The starting design is a nanobody modelled against a pentapeptide repeat family protein from Microcystis. All structures and binding changes here are computed, and none has been checked by experiment.

Target sequence: MREADLSEAILWGADLSQVDFYRACLRDADLSGANLIEANLEATYLTKAVLNGVNLNSANLQQAVLIDTDFRSTSDQRTDLGKTNFCGADLNYANLSGSLLYRANFADCRLCLVNFRASPERDGFITDLTGASFRGADLSYADLRGAILEDVDLTDADLTWTLF

Starting nanobody: QVQLVESGGGLVQAGGSLRLSCAASGYTSDILVMGWFRQAPGKEREGVAAMDLRRDDILYADSVKGRFTISRDKGKNTVYLQMDSLKPEDTATYYCAADTELRRRSKGKHWGQGTQVTVSS

Numbering is sequential along each chain, rather than by an antibody scheme. The nanobody's L32 and V33, in CDR1, lie against target Y93, C112, L113 and Y141. In CDR2, D52, R54 and R55 gather around target Y93, while A50 and L59 join framework F37 at target W161. CDR3 reaches target R110, S140, Y141 and D158. Each mutant is built on and compared with the reference, the best design so far.

Are V33L, R54I, L59G and L102E together likely to harm binding? Yes, likely severely. In the reference, these positions touch target L113 and Y141, Y93, W161 and L163, and R110, respectively. The mutant cannot be placed reliably, so no single substitution can be blamed.

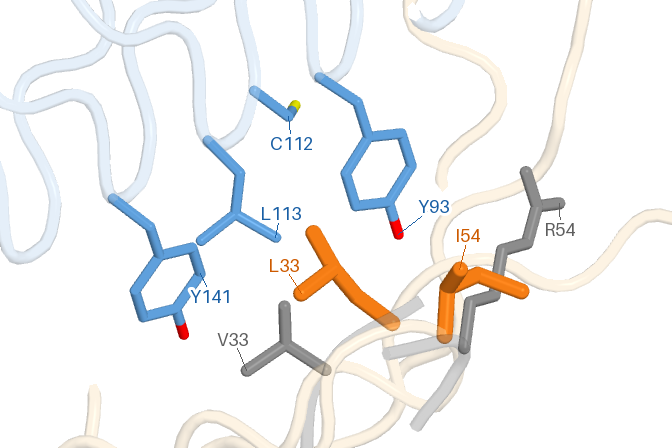
V33L and R54I near target Y93, L113 and Y141, with old side chains gray, new ones orange and target residues blue. The close-ups each come from a single predicted structure, whose polar contacts are dashed; the text goes by what most predictions agree on, which may be fewer bonds.

Would V33F with D52Y count as affinity maturation? No, predicted affinity erodes sharply. V33 rests on target L113 and Y141, and D52 hydrogen-bonds to target Y93. No dependable pose emerges, perhaps because the aromatic rings crowd sites that suit shorter side chains.

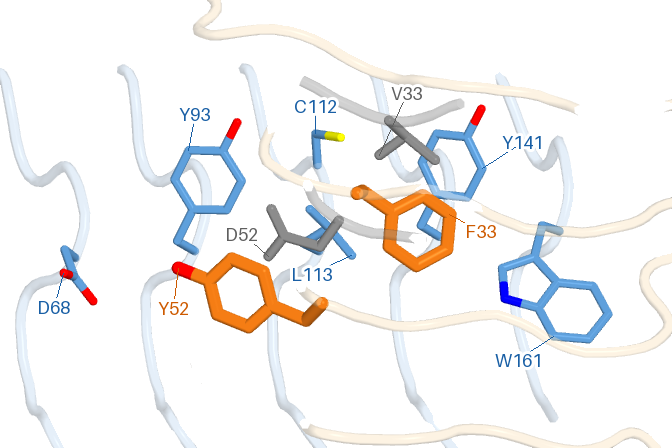
D52Y and V33F near target Y93, L113 and Y141.

Does predicted binding rise after D99H and E101S? Yes, it rises, and this mutant becomes the reference. D99 hydrogen-bonded to target Y141; H99 instead bonds to target D138 and nestles against C112, S140 and Y141. Position 101 only grazes the target either way, and the nanobody's K109 loses its bond to target S140. Shedding negative charge near an acidic patch may help, as may histidine's broader packing.

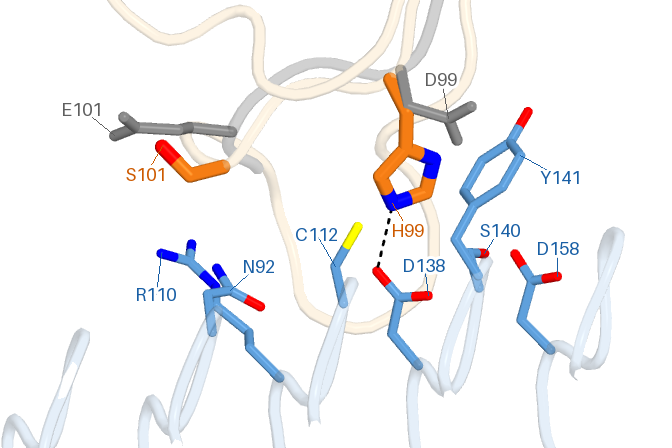
D99H and E101S near target R110, D138 and Y141.

Is a mutant carrying R105P, K107E, G108R and K109W expected to keep, gain or lose binding? It is likely to gain, and becomes the reference. W109 trades lysine's salt bridge with target D158 for a hydrogen bond and lies against target Y141 and T160. Where glycine made no lasting contact, R108 leans on target D138 and R110, despite sharing the latter's charge. P105 gives up a salt bridge to target D108, and position 107 stays clear. The nanobody's T100 and R103 gain hydrogen bonds to target R110 and the G88 backbone, respectively. The added contacts plausibly outweigh the lost salt bridges.

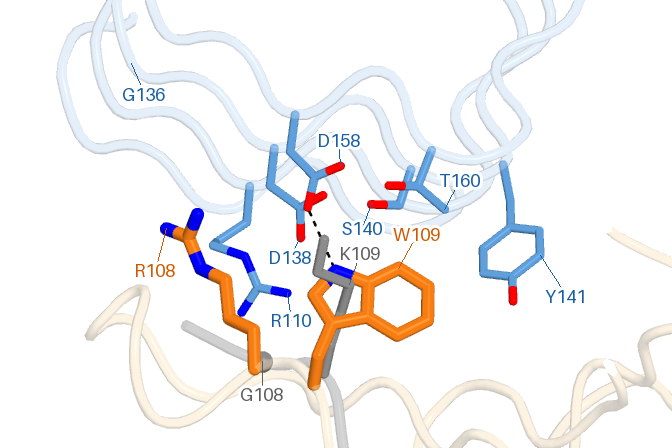
K109W and G108R near target R110, D138, Y141 and D158.

Do L32M, V33W, L59Y and H99K improve binding, or are they a liability? They are a major predicted liability, leaving no credible pose. The set replaces aliphatic residues that cover target Y93, L113 and W161, along with the histidine bonded to target D138. Extra bulk at 33 and 59 is one possible cause.

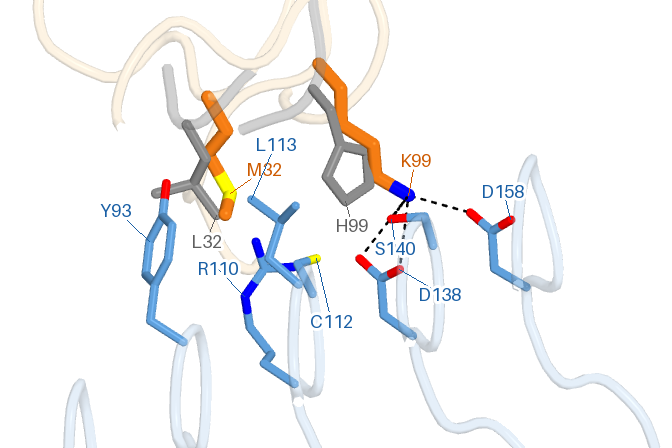
H99K and L32M near target Y93, C112 and D138.

Are L32F and R103Q likely to be harmful? Yes, predicted binding weakens. F32 keeps target Y93 and C112 but exchanges N92 for L113, and Q103 lacks arginine's bond to the target G88 backbone. The nanobody's H99 also loses target C112, and its R108 loses target R110, suggesting that the disturbance spreads.

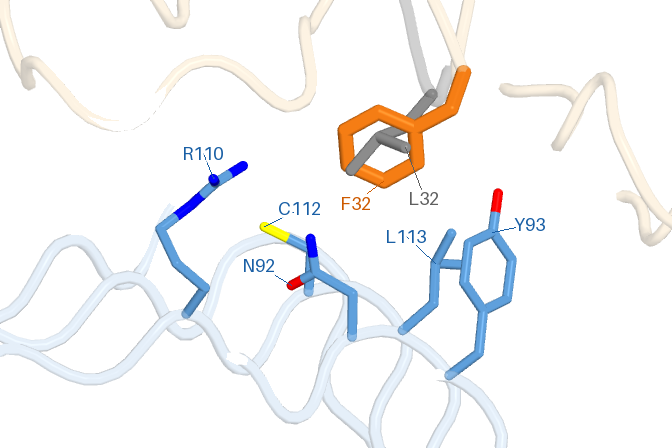
L32F near target N92, Y93, C112 and L113.

Would D52Y with L59W mature affinity? No, predicted affinity drops steeply, and the complex cannot be modelled with confidence. Large rings replace the aspartate bonded to target Y93 and the leucine on target W161. Both mutants containing D52Y fare badly, though neither tests it alone.

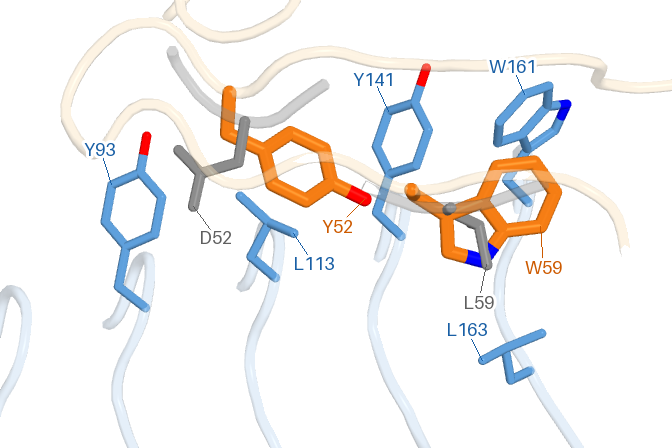
D52Y and L59W near target Y93, L113 and W161.

Does computed binding rise after A50S and D52N? No, it falls. S50 keeps target Y141 but leaves W161, and N52 keeps target L113 but loses Y93, hydrogen bond included. The nanobody's R55 and R103 also lose their bonds to the target backbone. Even these conservative substitutions appear to unsettle the fit.

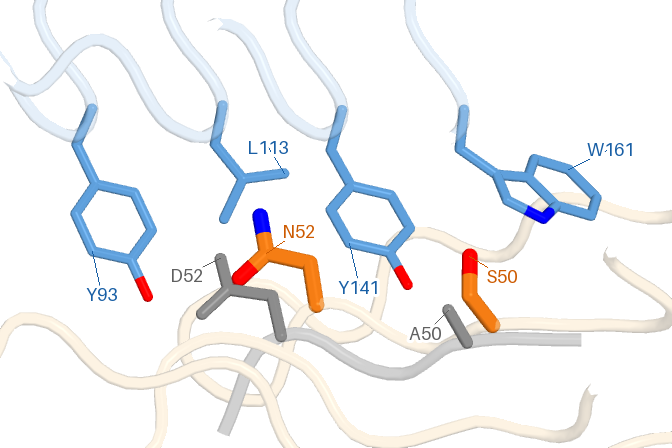
D52N and A50S near target Y93, Y141 and W161.

Should R103P with R104P keep, gain or lose binding? It is likely to keep it, and the reference stands. R103's bond to the target G88 backbone disappears, as do backbone bonds from nanobody residues 100 to 102 to target R110. Position 104 has no lasting contact either way. Proline may compensate by stiffening the loop, but the contacts alone do not explain the tie.

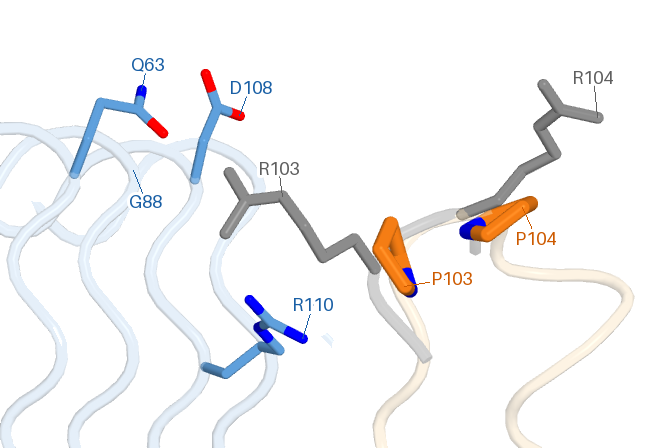
R103P and R104P near target G88, D108 and R110.

Is L59F with S101L an improvement or a liability? It is a serious predicted liability. F59 adds target L113 and Y141 to leucine's contact with W161, and L101 retains the backbone bond to target R110. The nanobody's H99 swaps packing on target S140 for a hydrogen bond, while L32 loses target N92 and A50 loses target W161. The ring may displace its neighbours, though these shifts hardly account for so large a drop.

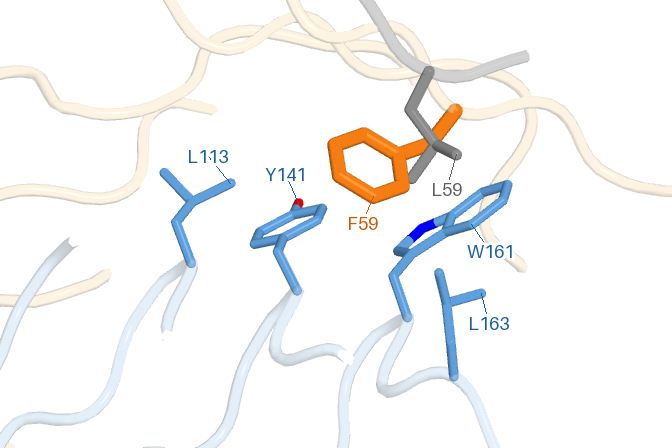
L59F near target L113, Y141 and W161.

Are H99K, T100K, L102I and R108K likely to hurt binding? Yes, likely a great deal, and no trustworthy pose remains. All four positions meet target D138 or R110 in the reference. Lysine offers neither histidine's ring nor arginine's flat guanidinium group, so positive charge alone may be insufficient here.

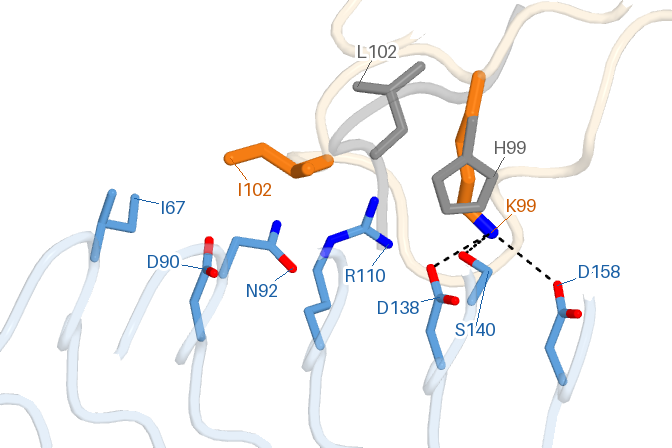
H99K and L102I near target R110, D138 and S140.

Would S101I with R108E be affinity-maturing? No, predicted affinity erodes badly, with no reliable placement. S101 bonds through its backbone to target R110, and R108 lies against target R110 and D138. Glutamate might seem a better partner for R110, but D138 could repel it, and branched isoleucine may also strain the loop.

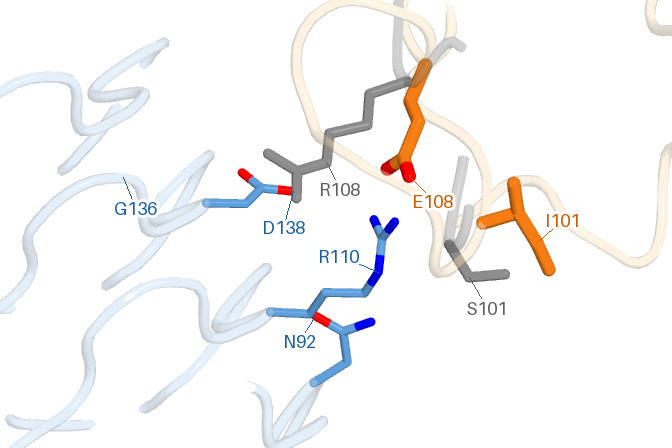
R108E and S101I near target R110 and D138.

Does modelled binding rise after R55Y, L59D, S101L and R103F? No, it falls steeply, and the pose becomes uncertain. Tyrosine cannot reproduce R55's salt bridge to target D68, and aspartate is an unlikely partner for target W161. The CDR3 substitutions, at positions bonded to target R110 and G88, could also contribute.

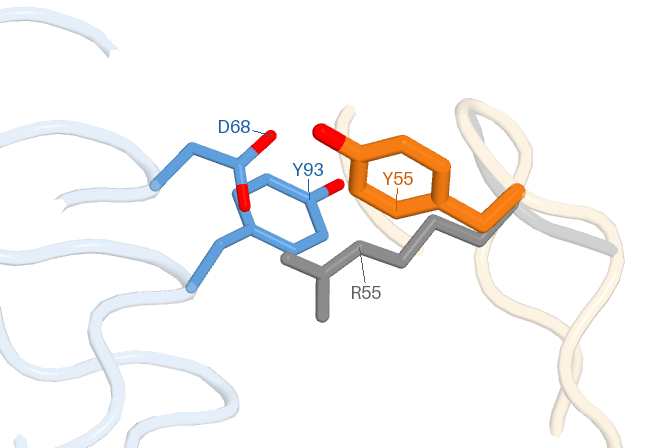
R55Y near target D68 and Y93, with the mutant laid onto the reference pose.

Is R103L with R108S expected to keep, gain or lose binding? It is likely to lose heavily. S108 merely brushes target D138, where arginine covered both D138 and R110. L103 exchanges the bond to target G88 for a backbone bond to target R110, which T100 loses, and P105 now meets target D138. Since replacing R103 was tolerated alongside R104P, losing R108 is the stronger suspect.

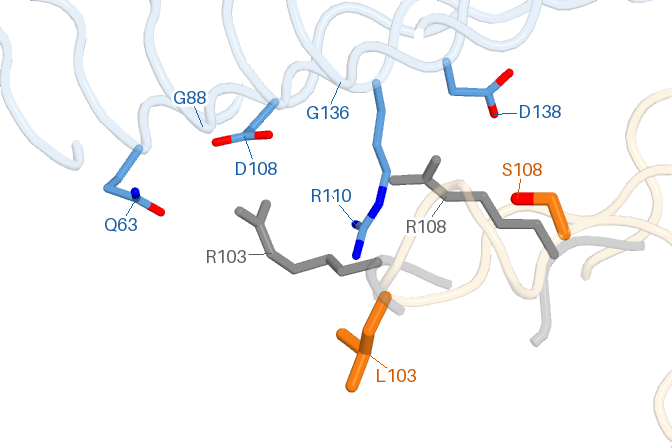
R103L and R108S near target G88, R110 and D138.

Do L102S and R103P improve binding, or are they a liability? They are predicted to improve it, and this mutant becomes the reference. Both new residues only skim target R110. R103's bond to target G88 is gone, as are the backbone bonds from 100 and 102 to target R110. The contacts do not explain the gain; a more favorable loop shape is one possibility.

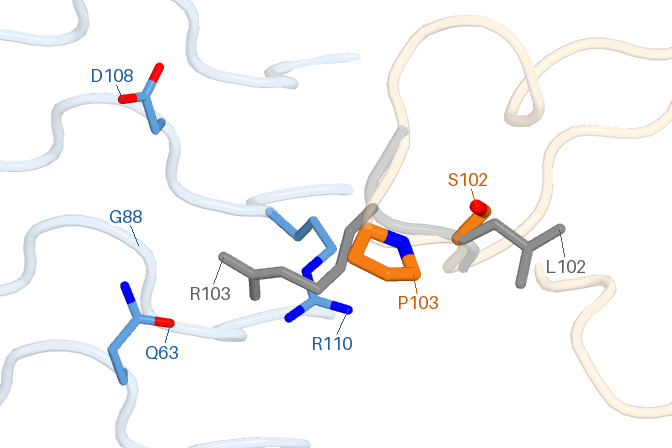
R103P and L102S near target G88, D108 and R110.

Are R54P and L59R likely to be harmful? No, they are likely neutral, and are not carried forward. P54 stays on target Y93, giving up both a salt bridge to target D68 and a possible repulsion from K48. R59 keeps target W161, reaches Y141 and L163, and bonds to the backbones of Y141 and W161. The nanobody's L32 loses its backbone bond to target Y93. Gains and losses may simply cancel.

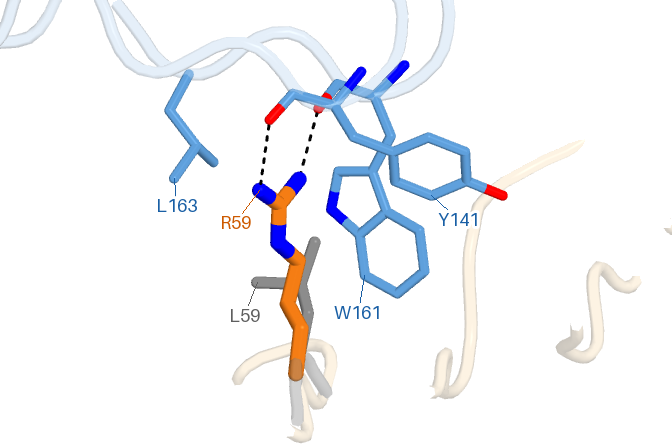
L59R near target Y141, W161 and L163.

Would R54K with S102P mature affinity? No, predicted affinity declines. K54 keeps the salt bridge to target D68 and the contact with Y93, but no longer packs against D68, and L32 loses target N92. P102, like serine, scarcely meets target R110. Looser packing or an overly constrained loop could be responsible.

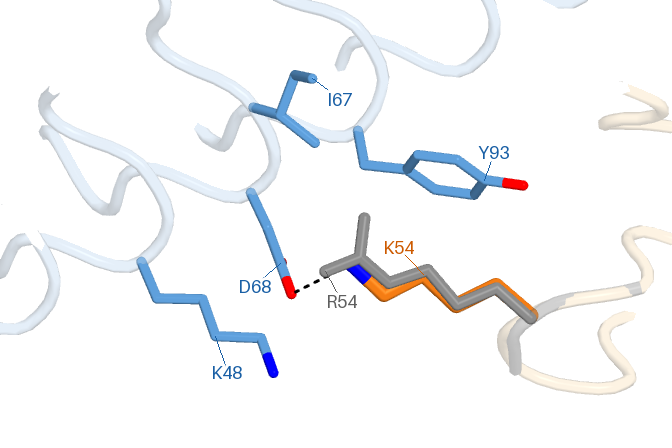
R54K near target K48, D68 and Y93.

The best design overall carries D99H, E101S, L102S, R103P, R105P, K107E, G108R and K109W, all in CDR3. It is predicted to bind far better than the start, with a confidently modelled interface.

Final nanobody: QVQLVESGGGLVQAGGSLRLSCAASGYTSDILVMGWFRQAPGKEREGVAAMDLRRDDILYADSVKGRFTISRDKGKNTVYLQMDSLKPEDTATYYCAAHTSSPRPSERWHWGQGTQVTVSS

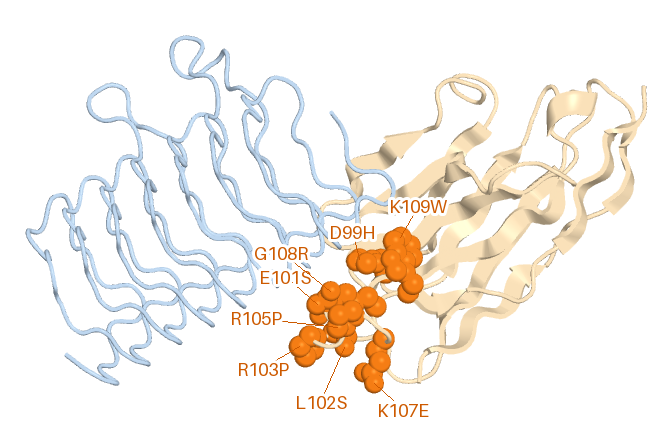
The final complex, with the target pale blue, the nanobody pale orange and side chains that differ from the start as orange spheres.

The predictions favor compact nonpolar side chains at nanobody positions 32, 33 and 50, against target Y93, C112, L113, Y141 and W161. They favor D52 bonded to target Y93, with arginines at 54 and 55 facing target D68. Position 59 suits leucine beside target W161, with arginine tolerated alongside R54P. In CDR3, they favor H99, R108 and W109 across target D138, Y141 and D158, and serines at 101 and 102 followed by P103 near target R110.

They disfavor aromatic rings at 32, 33, 52 and 59, bulky aliphatic residues at 101, lysine at 99 and replacement of R108. Every substitution was tried in combination, so these preferences remain inferences about individual positions.